The target, an MmcQ/YjbR family DNA-binding protein from Bacillota: MKKEEIFEYVQKQYGTIPEYLWSKLPDSAVLRHKNGKWYAVIMTVEKSKLGLEGNDLVDIMDVKCDPEMTSMIIQTYGFLPGYHMNKRHWITILLDGSFSEAKILDFLDMSYDLIDGAGRKEENVSGLQ

The starting nanobody: EVQLVESGGGLVQPGRSLTLSCAASGFTFRRAVLGWYRQAPGKQRELVAAIFSDYTVYADSVKGRFTISRDNAKNSIYLQMNSLRPEDTALYYCARLGLDDDGGPYHVWGQGTQVTVSS

Predicted starting complex, target first:
Amino acid sequence: MKKEEIFEYVQKQYGTIPEYLWSKLPDSAVLRHKNGKWYAVIMTVEKSKLGLEGNDLVDIMDVKCDPEMTSMIIQTYGFLPGYHMNKRHWITILLDGSFSEAKILDFLDMSYDLIDGAGRKEENVSGLQ
Amino acid sequence: EVQLVESGGGLVQPGRSLTLSCAASGFTFRRAVLGWYRQAPGKQRELVAAIFSDYTVYADSVKGRFTISRDNAKNSIYLQMNSLRPEDTALYYCARLGLDDDGGPYHVWGQGTQVTVSS
Repeated sequence: MKKEEIFEYVQKQYGTIPEYLWSKLPDSAVLRHKNGKWYAVIMTVEKSKLGLEGNDLVDIMDVKCDPEMTSMIIQTYGFLPGYHMNKRHWITILLDGSFSEAKILDFLDMSYDLIDGAGRKEENVSGLQ
Repeated sequence: EVQLVESGGGLVQPGRSLTLSCAASGFTFRRAVLGWYRQAPGKQRELVAAIFSDYTVYADSVKGRFTISRDNAKNSIYLQMNSLRPEDTALYYCARLGLDDDGGPYHVWGQGTQVTVSS
């Protein structure tokens, strides 16, 4: 699945418009949940920077994942520790054609749903009330 | 309100099989990340298996013996436990996996079902 197709999906499904936050990485896009949290980062990187063979460019998608699931899933081919992200709860998915469109969208939706409640903080029990 | 209700625990002999069930409500089940955790006496709670869509992950200690599955029509997940060992003895919890505002775990837990493997 190509990154342009991901951008069309998230615009239609979530109303997300990609944000380009780094002047040194002008093609690196952030996908932001309505609650202000990031749920995906789309980048083009050299394979060697991911620990892969060769210097070809590959598109990647960083998504959030549960920390315990993250430790297990990165042992599986096609998943990497979150590139430039907190590796406890971010994973990197290669957009090189090894995953079906349905699978890529499933992980994108998972990341969105995982943080859907994250902006909702209950009143702290340690609060002074 | 999110609810998770486990069932199917019990006392079994080593080498036997047991199936756990978890009925879920109060959230969109089809898109949820769901899992089975266990807590043995004196140990921390650990992830045993998780399922998301048709993708599954397993702890190394249970690979090849345990199988997680989901039935979206019944809003349920299952854990088939084969070739049970005494070290599988634990309180087993169903969970919906999530993240807090800081990216740490924010899971919703069931009350647990006891599995005891003893000769």

The site lay across several helices and neighbouring loops. There the target offered a hydrophobic patch (Met69, Met72, Ile73, Phe79, Phe107, Met110), bordered by acidic residues (Asp66, Glu68, Asp106, Asp109, Asp113) and some basic ones. The nanobody began with CDR2 on the patch, CDR1 beside target Asp109 and Asp113, and CDR3 along the loop carrying target Asp66. Numbering is sequential along each chain and follows no antibody scheme. All structures and binding effects were computed rather than measured.

The first variant changed Leu99 to Arg and His107 to Tyr in CDR3, and ranked level with the starting design, which remained the parent sequence. Leucine had rested against target Lys64, Pro67 and Leu114, whereas arginine only grazed Leu114. Tyrosine preserved the hydrogen bond to target Asp66. The contacts did not explain why the lost packing was tolerated.

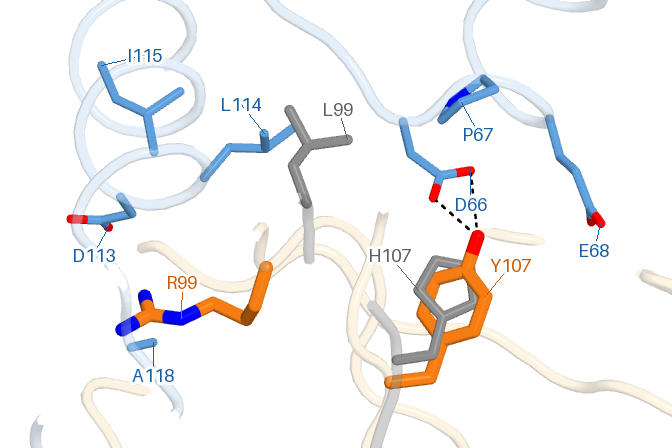
Leu99 to Arg and His107 to Tyr near target Asp66, Pro67 and Leu114, with old side chains gray, new ones orange and target residues blue. Dashes in these pictures mark polar contacts in a single prediction; the description keeps to bonds found in a majority of the models.

Changing Asp101 to Ser was predicted to be harmless. The aspartate's hydrogen bond to the backbone of target Gly119 gave way to bonds from the serine's main chain to target Lys37 and Ala118, suggesting that this side chain mattered little.

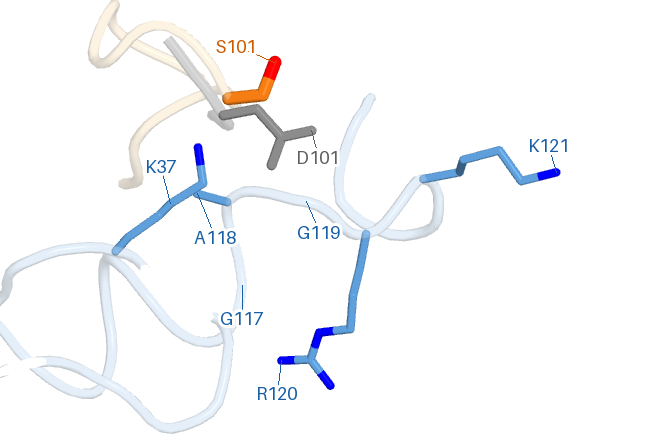
Asp101 to Ser beside target Lys37, Ala118 and Gly119.

Asp102 to Tyr with His107 to Gln left the ranking about the same. Asp102 had only brushed target His89, and tyrosine found no lasting partner. Glutamine gave up the hydrogen bond to target Asp66, which therefore seemed dispensable.

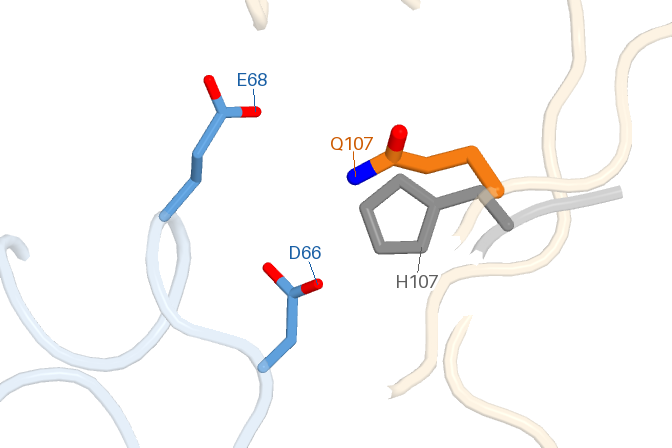
His107 to Gln beside target Asp66 and Glu68.

In CDR2, Ala59 to Tyr brought neither predicted gain nor loss. Alanine had a glancing contact with target Met72, and the larger ring made no stable one. Some packing elsewhere also disappeared, including binder Leu47 against Met72, without evident cost.

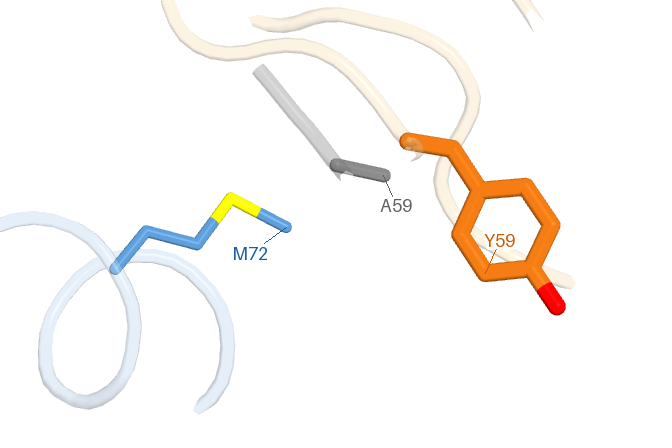
Ala59 to Tyr near target Met72.

Phe52 to Arg ranked alongside the parent sequence. The ring had lain against target Asp106, Phe107 and Met110. Arginine still met Met110, hydrogen-bonded to the Asp106 backbone and formed a salt bridge with target Asp113. At this boundary between greasy and acidic surface, polar contacts plausibly made up for the ring.

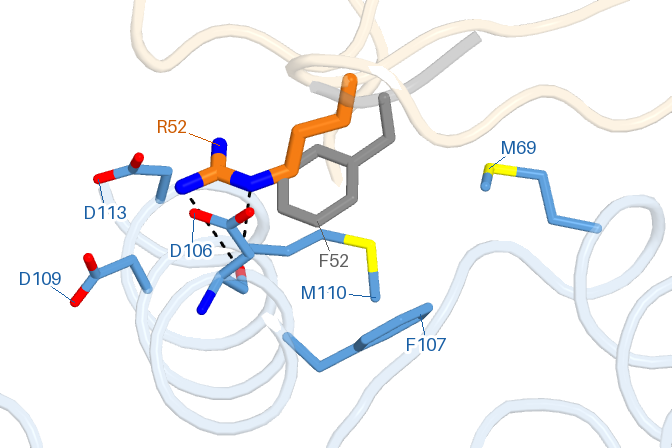
Phe52 to Arg among target Asp106, Phe107, Met110 and Asp113.

On its own, His107 to Tyr was predicted to be neutral. Both side chains can donate a hydrogen bond, and both made one to target Asp66. Tyrosine's added packing against that aspartate brought no clear benefit.

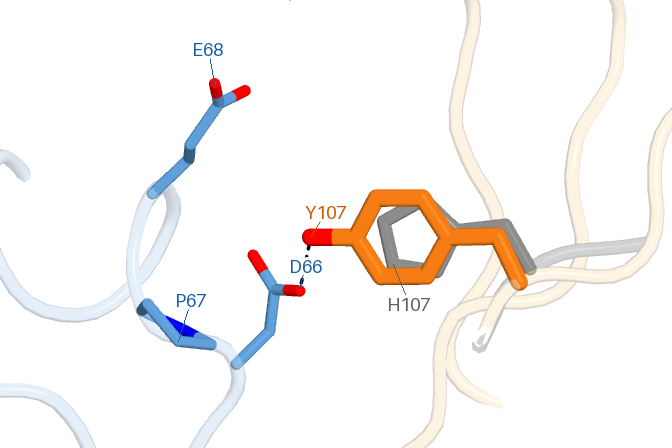
His107 to Tyr beside target Asp66, Pro67 and Glu68.

With Ser53 to Ala, the modelled interface held steady. Removing the hydroxyl removed a hydrogen bond to target Asp106, perhaps one worth little more than the bonds either partner could make to water.

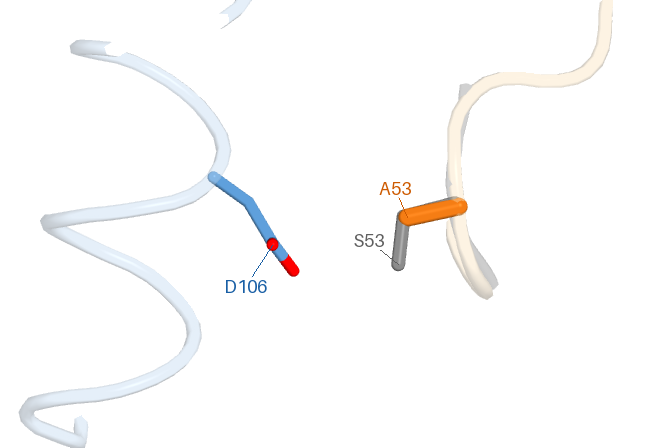
Ser53 to Ala beside target Asp106.

Asp54 to Ser made no appreciable difference to predicted binding. The salt bridge to target Lys103 vanished and serine found no substitute, so that ion pair appeared to contribute little here.

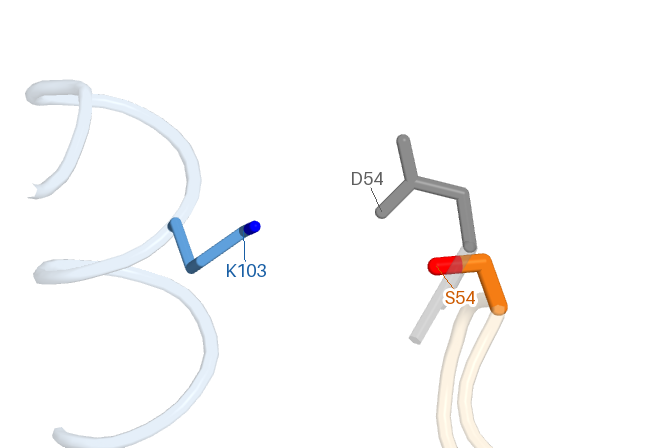
Asp54 to Ser near target Lys103.

Combining Ser53 to Arg with Tyr55 to Trp did not shift the ranking. Arginine exchanged serine's hydrogen bond for salt bridges to target Asp106 and Asp109. Tryptophan kept tyrosine's contacts with target Phe79 and Phe107, lost Ile73, and reached Phe99 and Lys103. The extra contacts yielded no net advantage, though the replacements might have offset each other.

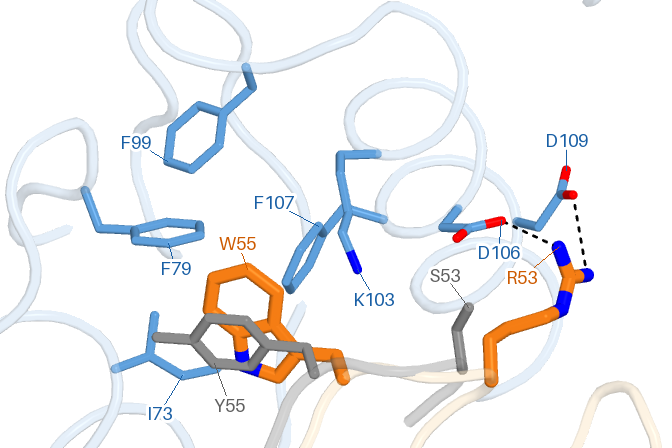
Ser53 to Arg and Tyr55 to Trp among target Phe79, Asp106, Phe107 and Asp109.

Tyr58 to Ile with Asp101 to Asn was predicted to be harmless, and the starting design was still the parent sequence. Position 58 lost only a marginal contact with target Met72. Asparagine retained the bond to the backbone of target Gly119, and its main chain bonded to target Lys37, possibly balancing losses elsewhere in CDR3.

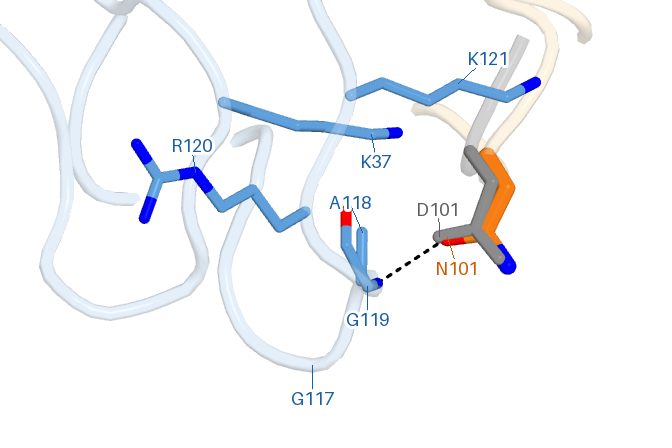
Asp101 to Asn beside target Lys37, Ala118 and Gly119.

Leu99 to Pro was predicted to weaken binding and was discarded. Leucine had contacted target Lys64, Pro67 and Leu114, but the proline variant could not be placed reliably on the target. Since arginine had shed most of that packing without penalty, the likelier trouble was proline's restricted backbone and missing amide hydrogen.

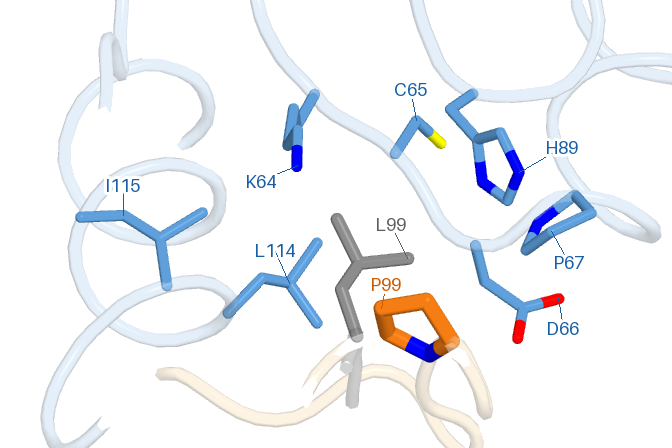
Leu99 to Pro with target Lys64, Pro67 and Leu114.

Tyr55 to Val improved the modelled interface greatly, and this variant became the parent sequence. Valine touched the same target residues as tyrosine: Ile73, Phe79 and Phe107. Elsewhere, binder Asp54 settled against target Lys103 and binder Lys63 hydrogen-bonded to target Gln75, while CDR3 traded some packing. The contacts alone did not account for so large a gain. A compact, branched side chain may have seated CDR2 on the hydrophobic patch better than either tyrosine or tryptophan.

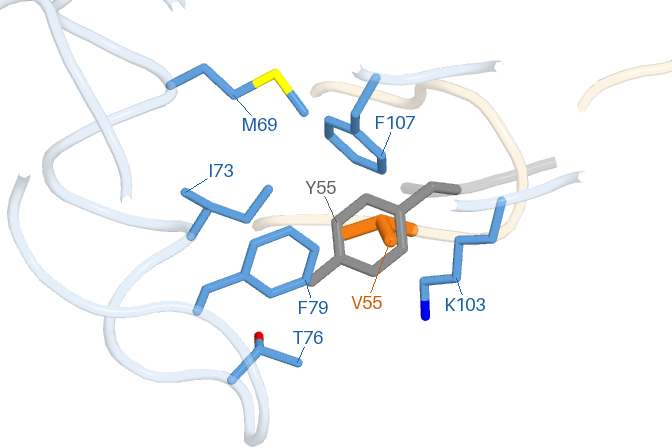
Tyr55 to Val among target Ile73, Phe79 and Phe107.

Gly104 to Glu together with Tyr106 to Asn ranked better, and both were carried forward. Glycine had made no lasting contact, whereas glutamate formed a salt bridge with target Arg88. Asparagine relinquished tyrosine's contact with target Lys121, and binder Arg31 gained a salt bridge to target Asp109. Pairing with Arg88 was an attractive explanation, but neither replacement was tested alone.

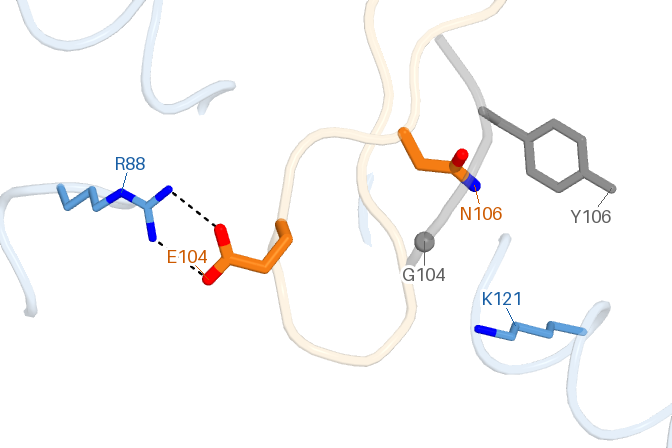
Gly104 to Glu and Tyr106 to Asn with target Arg88 and Lys121.

In CDR1, Arg31 to Gly produced a large predicted loss and was dropped. Arginine had hydrogen-bonded to target Tyr14 and formed salt bridges with target Asp109 and Asp113, while glycine scarcely reached the aspartates. Their acidic helix face had lost a long, positively charged partner, and glycine may also have loosened the loop.

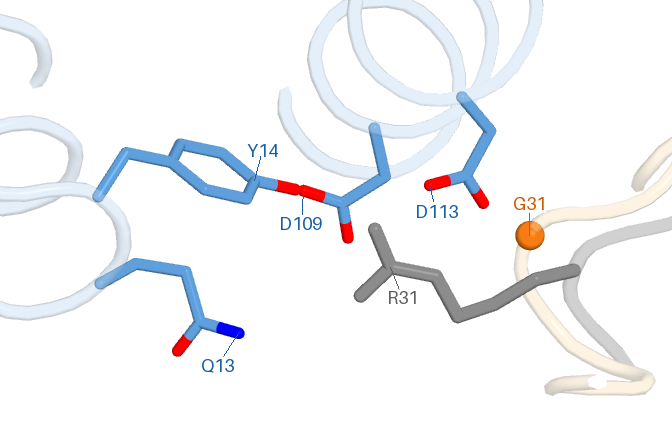
Arg31 to Gly facing target Tyr14, Asp109 and Asp113.

Leu97 to Ser was predicted to strengthen binding and entered the parent sequence. Leucine had pressed a nonpolar side chain against target Asp66; serine kept the contact and added a hydrogen bond, probably a better match for a carboxylate. Binder His107 also bonded to Asp66, and binder Leu47 and Ala50 closed on target Met69, although framework residues Tyr37 and Leu47 let go of target Glu68.

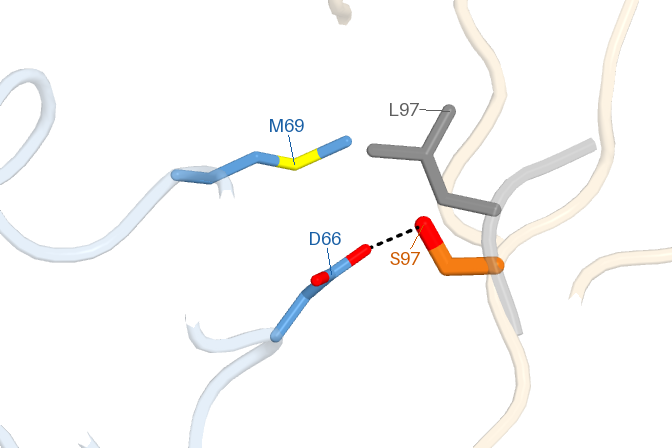
Leu97 to Ser beside target Asp66 and Met69.

With Arg30 to Ser and Asp54 to Gly, the modelled interface deteriorated, so neither was kept. Position 30 had no persistent target contact either way. Glycine lost the packing and salt bridge with target Lys103, and neighbouring binder Val55 exchanged target Phe79 for Tyr77. Serine at 54 had been tolerated in the starting design, so a disturbed CDR2 seemed likelier than lost charge alone, although the parent sequence now differed and position 30 could have contributed.

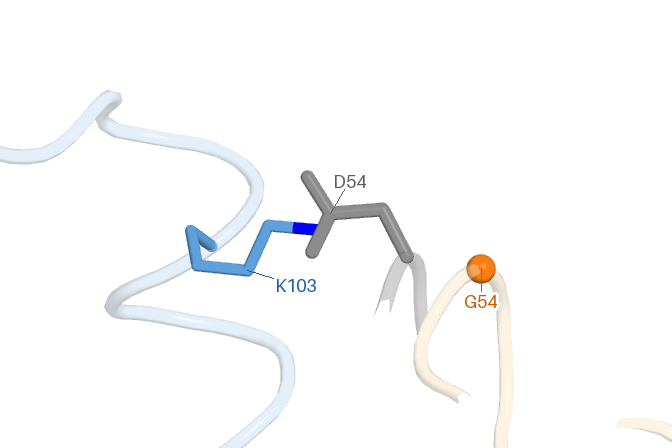
Asp54 to Gly near target Lys103.

Arg31 to Asn with Arg96 to Ser ranked worse, leaving the parent sequence unchanged. Asparagine still touched target Asp113, but lacked the salt bridges and the bond to target Tyr14. Neither residue at 96 engaged the target. The result echoed the glycine variant at 31, though an indirect effect from position 96 could not be excluded.

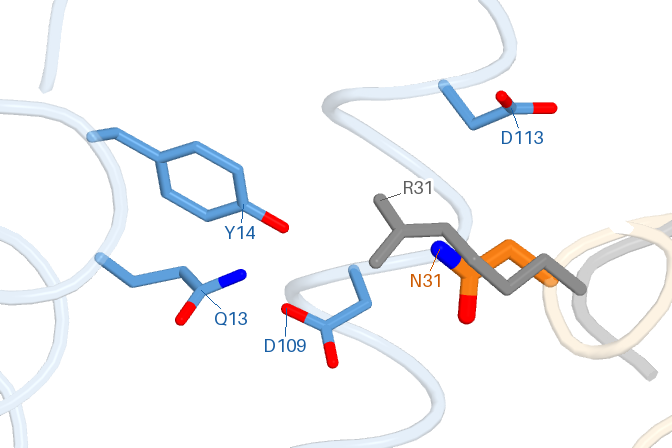
Arg31 to Asn facing target Tyr14, Asp109 and Asp113.

The best design combined Tyr55 to Val, Leu97 to Ser, Gly104 to Glu and Tyr106 to Asn. It ranked far better than the start, and its interface was predicted with confidence.

Its sequence: EVQLVESGGGLVQPGRSLTLSCAASGFTFRRAVLGWYRQAPGKQRELVAAIFSDVTVYADSVKGRFTISRDNAKNSIYLQMNSLRPEDTALYYCARSGLDDDGEPNHVWGQGTQVTVSS

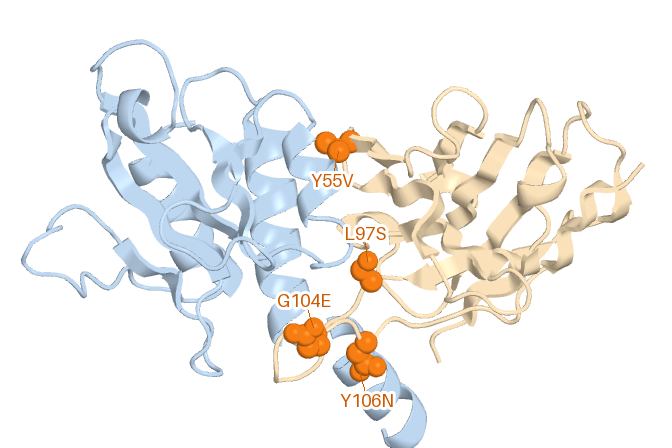
The whole final complex, with the target pale blue, the binder pale orange and side chains that differ from the start as orange spheres.

Against this target, the predictions favored a compact hydrophobic centre with well-matched polar edges. In the centre, a small branched side chain at binder position 55 suited target Phe79 and Phe107, while binder Val33, Leu47, Ala50, Phe52 and Val57 covered the rest of the patch. At the edges, they favored arginine at 31 for target Asp109 and Asp113, and a small hydrogen-bond donor at 97 for target Asp66. Glutamate at 104, facing target Arg88, was supported only in company with asparagine at 106.

Binder positions 52, 53, 101 and 107 tolerated the replacements tried, and extra bulk or extra contacts did not in themselves improve predicted binding. The changes to avoid were removing the long cationic side chain at 31, putting proline at 99 and, less certainly, putting glycine at 54.